Side-chain replacements in a nanobody directed at glutaredoxin

The surface covered by the nanobody lay on a glutaredoxin from Alphaproteobacteria. At its center was a loop presenting tryptophan, proline and threonine, bordered by helices that carried aromatic and acidic side chains.

Target sequence: MTDIKTAIKDLITTNDVVVYMRGTPNAPRCGFSATVVEIMKRVGAPYTAVNADENHDHWEALAEINDWPTMPQIFVKGEFIGGCDILREMYQSGELEQLLHDKGVTHTHGGHDHGHGGGCCGGH

Starting nanobody: EVQLVESGGGLVQAGGSLRLFCAASGFTVSTNFVAWLRQAPGKRREWVALIGGDIPEFYAKSVKDRFTISRDNAKNTVSLQMNSLKPEDTAIYFCAKLDSGRRRKGISWGQGTQVTVSS

Co-folded model of the target and the binder:
């Protein structure tokens, strides 16, 4: 298959961490995406960012595949982890660093903070 | 308890417009992801539009530039303005609250409102 779903699967399985987001890491377009960028910086984990605003075909396909249309969406070793709220909860509990360790994903910082306030909307 | 009640559906001629409303209780629309979905006869339920934070987040390609999701925080409602309607837009439209926490499938649904677009 040469469709968009195959392209997404190739991307998320050939890169350790893939973050679909609003905007780019240097210019996030929403607070949810900015929070994920900050979390990834704090754990020191490299990732591949996909600007969903420039990749509408990926966005629509992901909404179908994951039954989850929100951005950002985070993948680790091909597995959909969740969005901003889940990633933040995992970071605050230490589970994100444990996941990265268990999956053999490079990360350079072990600390976690009571984090970034107010950056995520929804679900709270 | 979370409740969502859709209204505004009906029969409209192709090219026409309708506005759907979703009245929410048990949560605040301004601090949650709220979506419109639709299910046409014989088809899977599909995502139509999503609002979170202060802006619309997502539109299906098939409705982009024709549909507008918005919310009224004072009335705790979400609406879907549907313009340039096509027979392919015929479906039951559902309002949904997305719970993005540890329960990945935590979606609360309304009962749905029928939209029928005739040629």
């Amino acid at each position: 298959m040469t469709d968009i779903k195959t392209a997404i699967k190739d991307l998320i399985t050939t890169n350790d961490v893939v973050v679909y987001m609003r905007g780019t890491p240097n210019a996030p377009r929403c607070g949810f995406s900015a929070t994920v960028v900050e979390i990834m910086k704090r754990v020191g984990a490299p990732y591949t960012a996909v600007n969903a605003d420039e990749n509408h075909d990926h966005w629509e396909a992901l909404a179908e595949i994951n039954d989850w249309p929100t951005m950002p969406q985070i993948f680790v070793k091909g597995e959909f982890i969740g969005g901003c709220d889940i990633l933040r909860e995992m970071y605050q509990s230490g589970e994100l660093e444990q996941l990265l360790h268990d999956k053999g994903v490079t990360h350079t910082h072990g600390g976690h903070d009571h984090g970034h306030g107010g950056g995520c909307c929804g679900g709270h | 308890e979370v409740q969502l009640v859709e209204s505004g559906g009906g029969l409209v001629q192709a090219g026409g417009s309708l506005r759907l409303f979703c009245a929410a209780s048990g949560f605040t629309v301004s601090t949650n992801f709220v979506a419109w979905l639709r299910q046409a006869p014989g088809k899977r339920r599909e995502w139509v539009a999503l609002i979170g934070g202060d802006i619309p987040e997502f539109y299906a390609k098939s409705v982009k530039d024709r549909f507008t999701i918005s919310r009224d925080n004072a009335k705790n409602t979400v609406s879907l303005q549907m313009n340039s309607l096509k027979p392919e837009d015929t479906a039951i439209y559902f309002c949904a609250k997305l719970d993005s926490g540890r329960r990945r499938k935590g979606i609360s649904w309304g009962q749905g409102t029928q939209v029928t677009v005739s040629s």

Residues were numbered sequentially along each chain, without an antibody numbering scheme. All structures and outcomes described here were predicted by computation, and none was checked by experiment.

In the starting complex, binder residues F33, W47, L50 and L98 gathered around target P69 and T70. In CDR2, E57 paired with target R22, and F58 rested on the target helix bearing W59. CDR3 reached target W68, D85, E89 and E95. Each mutant was made from, and compared with, the best design up to that point, called the template.

1. The L50D mutant was predicted to lose affinity. In CDR2, L50 had packed against target P69 and T70, whereas the aspartate mutant could not be placed reliably on the target. A short, charged side chain was probably a poor substitute for leucine against the nonpolar proline ring.

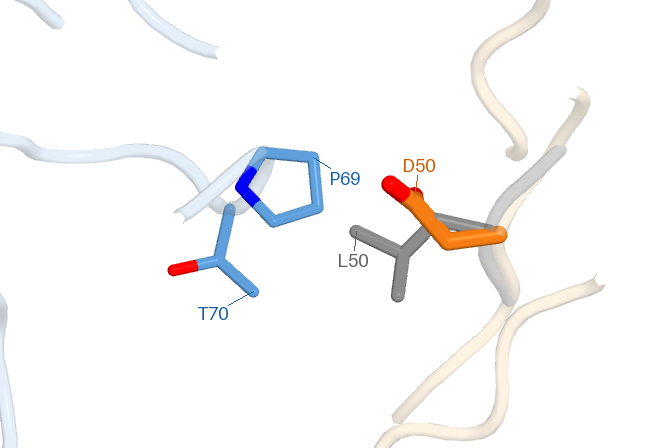
L50D is laid onto the template pose near target P69 and T70, with the old side chain gray, the new one orange and target residues blue. In every panel, a dashed line is a polar contact in that particular model; the text counts only contacts that most of the models share.

2. Binding after R104G was computed to be weaker. This CDR3 arginine had no persistent contact with the target, yet its removal left no dependable model of the complex. The contacts did not explain the loss, although glycine may have loosened the loop.

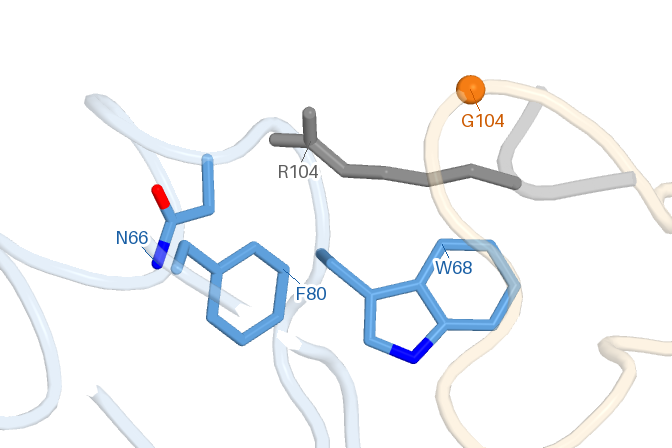
R104G is shown with target N66, W68 and F80.

3. G101N was likely an improvement. The CDR3 glycine had only grazed target I86, while asparagine formed a hydrogen bond to target E89. Binder R103 also gained a salt bridge to target E95, and binder I107 took up packing on target W68 as binder S100 lost it. The added polar contacts plausibly secured the loop, and this mutant became the template.

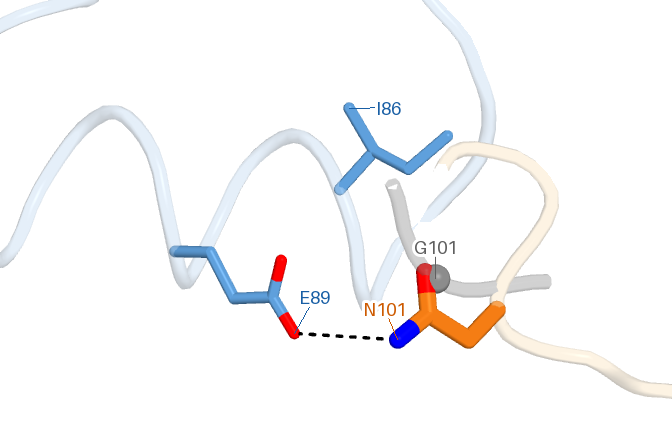
G101N is shown with target I86 and E89.

4. With N101E, predicted binding went down. Glutamate gave up the bond to target E89, instead hydrogen bonding to the backbone of target G83 and C84 and packing on G83, D85 and I86. Its charge lay close to that of target D85, however, and binder R103 lost its salt bridge. These electrostatic costs apparently outweighed the new contacts.

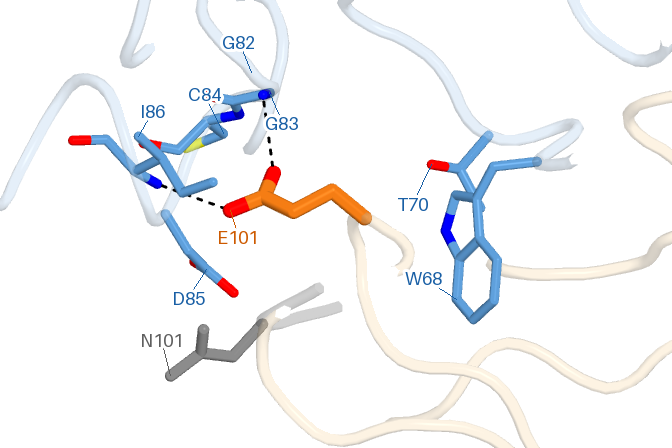
N101E is shown near target G83, C84, D85 and I86, with the template laid onto the new pose.

5. The double mutant N101S/R102G gained affinity in the model. S101 exchanged the bond to target E89 for a backbone-to-backbone hydrogen bond with target G83 and packing on I86. In the template, R102 had bonded to the backbone of target N66 and lain against W68 and F80; glycine only brushed target W68, F80 and G83. The binder shifted, adding packing of its E57 on target R22 and W59, and of its L98 on target T70. Smaller side chains may have let CDR3 approach the target backbone, but neither replacement could be credited alone. Both were carried into the template.

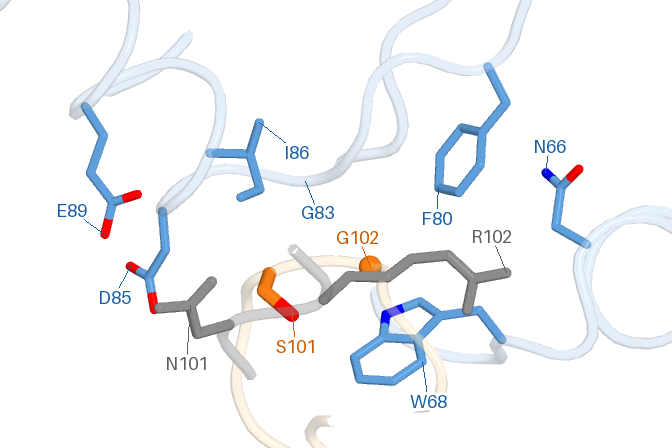
N101S and R102G are shown with target N66, W68, F80, G83, I86 and E89.

6. Binding after D99Q was predicted to be much weaker. In CDR3, D99 had made marginal contact with target W68 and T70, and glutamine kept only the touch on W68. Packing of binder E57 on target R22 and of binder L98 on target T70 disappeared, suggesting that position 99 influenced how the binder sat.

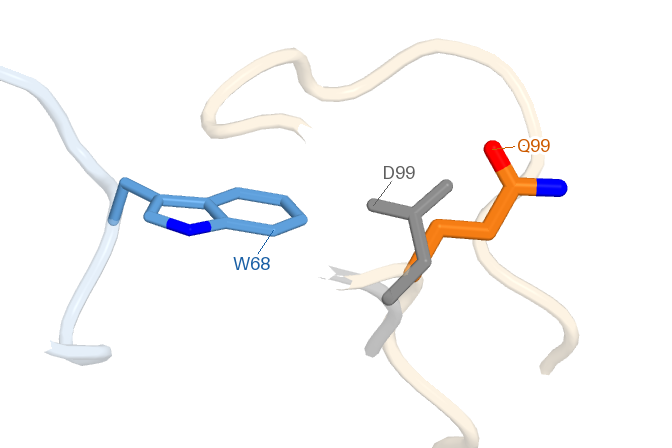
D99Q is shown beside target W68.

7. F33Y together with R103G was likely a large setback. F33, in CDR1, had packed on target F32 and T70, while R103, in CDR3, had scarcely reached target W68. No reliable binding geometry emerged, and the effect of adding a hydroxyl could not be separated from that of removing a positive charge.

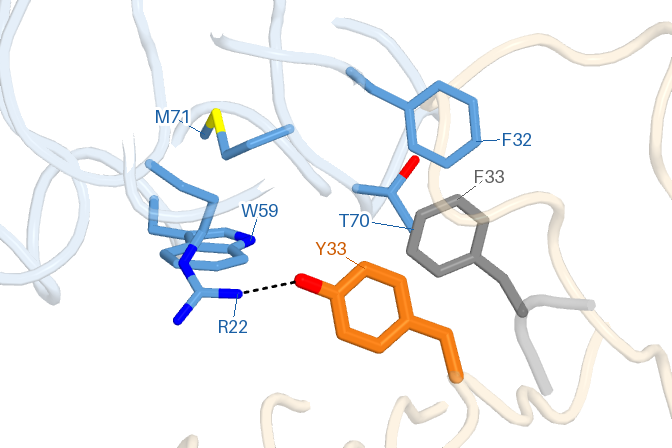
F33Y is shown with target R22, F32, W59, T70 and M71.

8. With R104M, computed binding fell sharply. In this template R104 lay against target D67 and formed a salt bridge with it; the methionine mutant had no well-defined placement. Methionine is long but uncharged, so the result pointed to a need for positive charge. A general attraction to this acidic surface would also fit R104G, which had fared poorly before the bridge existed.

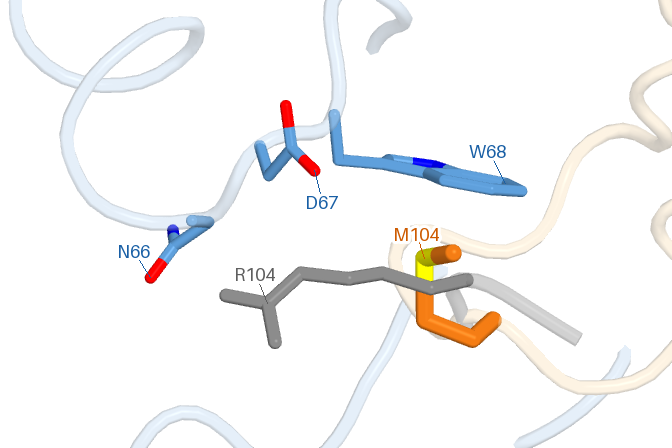
R104M is shown with target N66, D67 and W68.

9. The S100Y mutant was expected to lose much of its affinity. In CDR3, S100 had packed on target F32 and made backbone-to-backbone hydrogen bonds with target C84 and D85. Tyrosine added packing on D85 and kept the other contacts, except for the bond to C84. Its bulk probably disturbed the close fit of the two backbones.

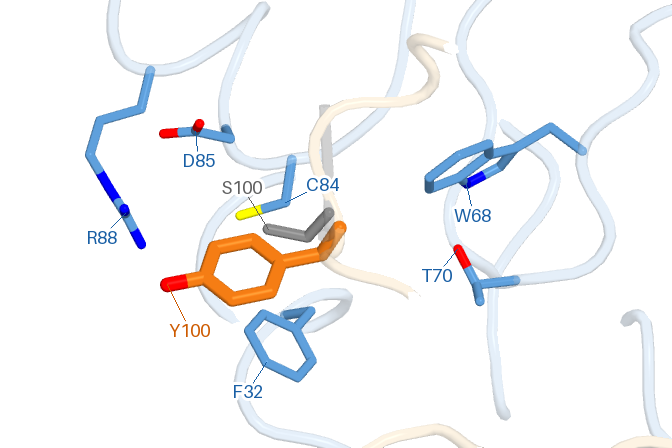
S100Y is shown with target F32, C84, D85 and nearby residues.

10. Binding after F33S was modelled as far weaker. Where phenylalanine had packed on target F32 and T70, serine made only a glancing contact with T70, and binder W47 lost its packing on target W68. The small polar side chain presumably left a hydrophobic space unfilled.

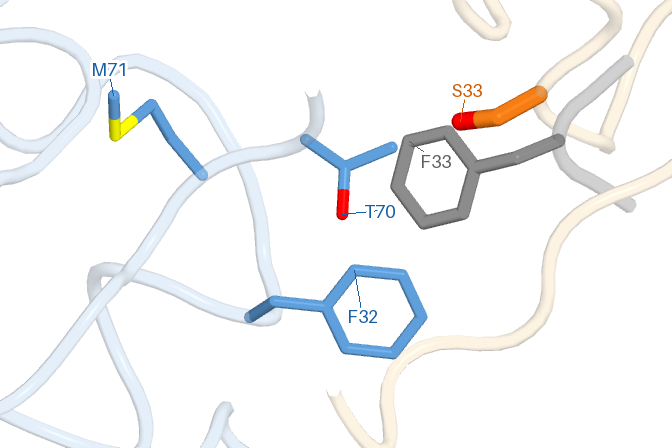
F33S is shown with target F32, T70 and M71.

11. F33M was likely a severe setback. Methionine still packed on target F32 and T70, but the binder's framework residue W47 lost its hydrogen bond to the backbone of target A63. Hydrophobicity alone thus seemed insufficient, perhaps because a flexible chain could not reproduce the shape of a flat, rigid ring.

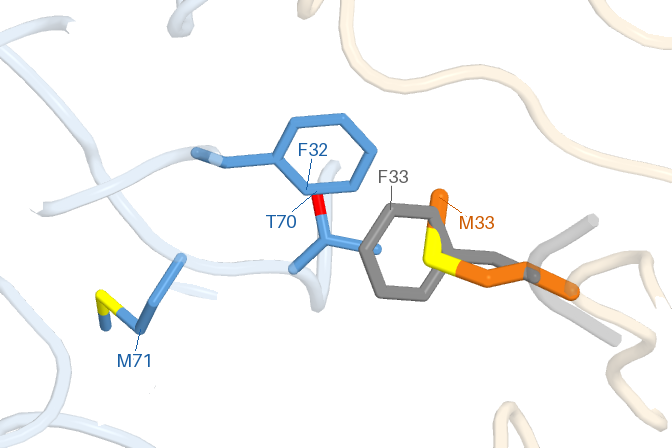
F33M is shown with target F32, T70 and M71.

12. With G102D, predicted binding dropped steeply. G102 had lightly touched target W68, F80 and G83, and the mutant could not be positioned with confidence. Aspartate may have restricted the turn of the loop or brought an unwelcome charge toward target D85.

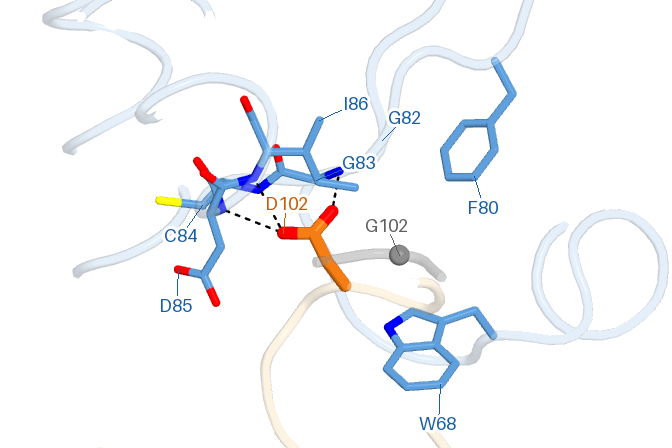
G102D is shown with target W68, F80 and the segment from G82 to I86.

13. The T31D/F33Y mutant lost a great deal of predicted affinity. Position 31, in CDR1, had no lasting target contact as either threonine or aspartate. Y33 preserved the packing on target F32 and T70 and added a hydrogen bond to the backbone of target M71. These contacts did not account for the loss, which could have come from either replacement.

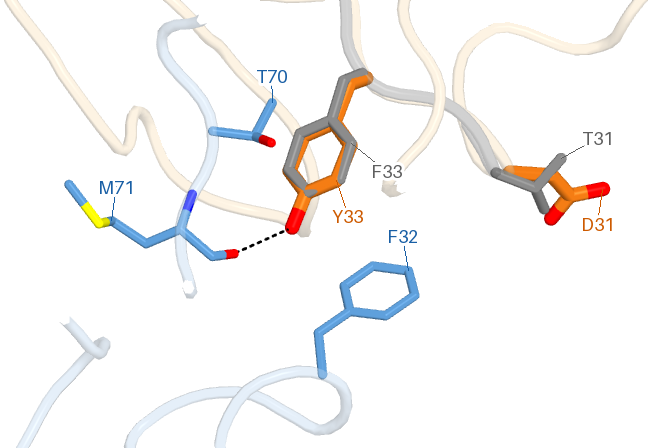
T31D and F33Y are shown with target F32, T70 and M71.

14. Binding after D99S was computed to be weaker. Serine retained the faint contacts with target W68 and T70 and added one with target D85, so no lost contact explained the result. The penalty was smaller than with glutamine, but both results suggested that aspartate helped to shape CDR3.

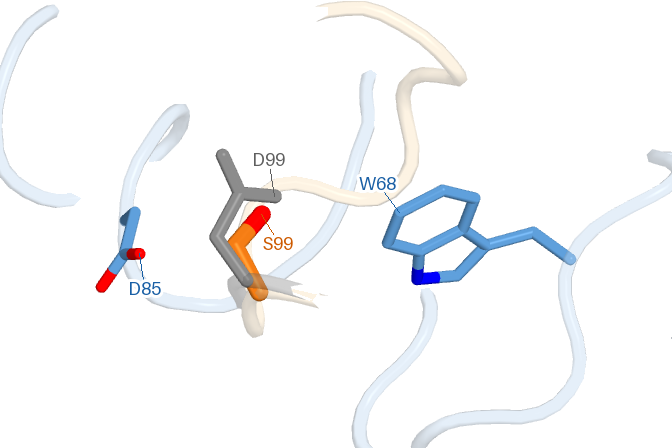
D99S is shown with target W68 and D85.

15. F33Y combined with G102K was likely a major setback. The template had F33 against target F32 and T70, and G102 just within reach of target W68, F80 and G83; the mutant gave no trustworthy complex. All three mutants containing F33Y had now fared badly, which cast suspicion on tyrosine, although each carried a second replacement.

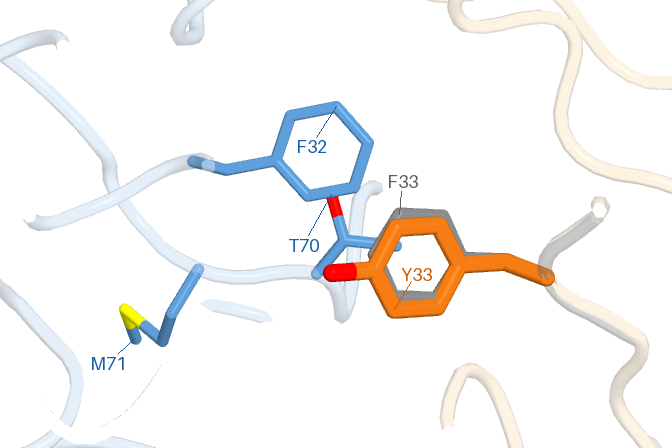
F33Y is shown near target F32, T70 and M71, with the mutant laid onto the template pose.

16. With L98F, modelled binding went down markedly. In CDR3, L98 had spanned target W68, P69 and T70, whereas phenylalanine packed on only the first two. Binder W47 also lost its hydrogen bond to target D67, and binder S101 its packing on target I86. The larger ring probably fitted the central loop poorly and disturbed contacts on either side.

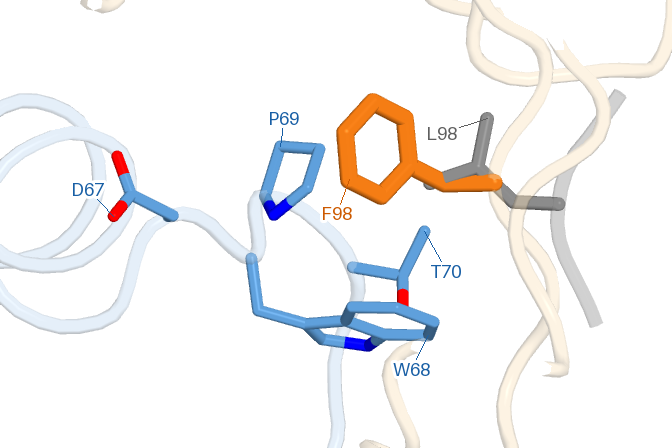
L98F is shown with target D67, W68, P69 and T70.

17. The G106S mutant was predicted to gain affinity. The CDR3 glycine had made no stable target contact, and serine only skimmed target W68, while binder W47 lost its packing on that residue. The contacts offered little explanation, though serine may have made the loop less flexible. This mutant became the template.

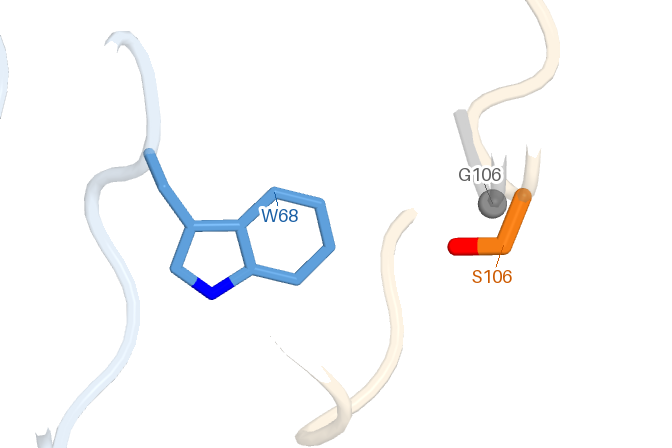
G106S is shown beside target W68.

18. Binding after D99Y and I107L was expected to be far weaker. In this template the backbone of D99 hydrogen bonded to target T70, although its charge lay near target D85. Tyrosine removed that repulsion but lost the bond and hardly touched target W68, on which binder residue 107 packed as either isoleucine or leucine. The binder shifted, bringing its S100 and K105 onto target W68, while its E57 lost packing on target R22 and W59, and its L98 on target T70. The earlier replacements of D99 made D99Y the likelier cause, but I107L could not be excluded.

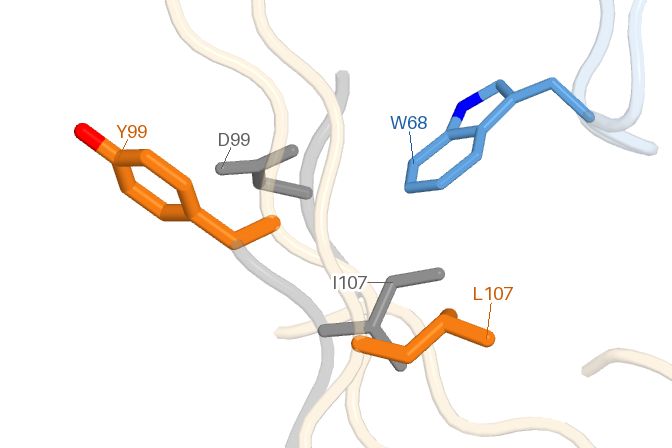
D99Y and I107L are shown near target W68, with the template laid onto the new pose.

The best design of the series was mutant 17, which differed from the start by G101S, R102G and G106S. It ranked far above the starting nanobody in predicted binding, and its interface was modelled with confidence.

Final nanobody: EVQLVESGGGLVQAGGSLRLFCAASGFTVSTNFVAWLRQAPGKRREWVALIGGDIPEFYAKSVKDRFTISRDNAKNTVSLQMNSLKPEDTAIYFCAKLDSSGRRKSISWGQGTQVTVSS

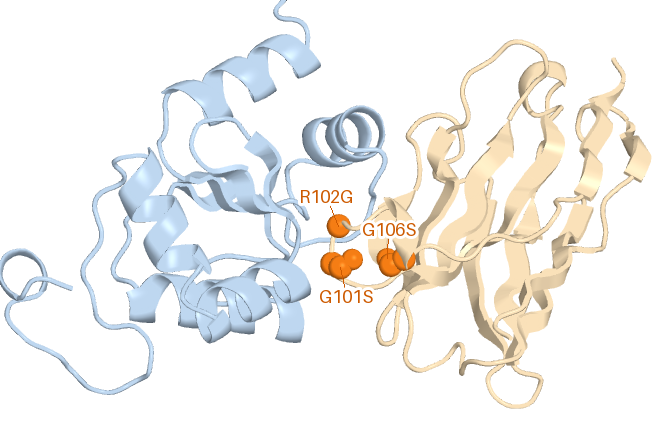
The final complex is shown with the target pale blue, the binder pale orange and the side chains that differ from the start as orange spheres.

Overall, the predictions favored a closely fitted hydrophobic core around target P69 and T70, with phenylalanine at binder position 33 and leucines at 50 and 98. Beside this core, binder W47 contacted target A63, D67 and P69, binder E57 paired with target R22, and binder F58 and K61 met the target helix at E60. These four positions were never varied.

In CDR3, the models preferred small residues at 100 to 102, where two serines bonded through their backbones to target G83, C84 and D85 and were followed by glycine. They also favored aspartate at 99 and serine at 106, possibly for loop shape. Binder R103 and R104 met target E89 and D67, respectively, with the clearer evidence for arginine at 104. The replacements to avoid, according to the predictions, were acidic residues at binder positions 50, 101 or 102, aromatic bulk at 98 or 100, and the loss of F33, D99 or R104.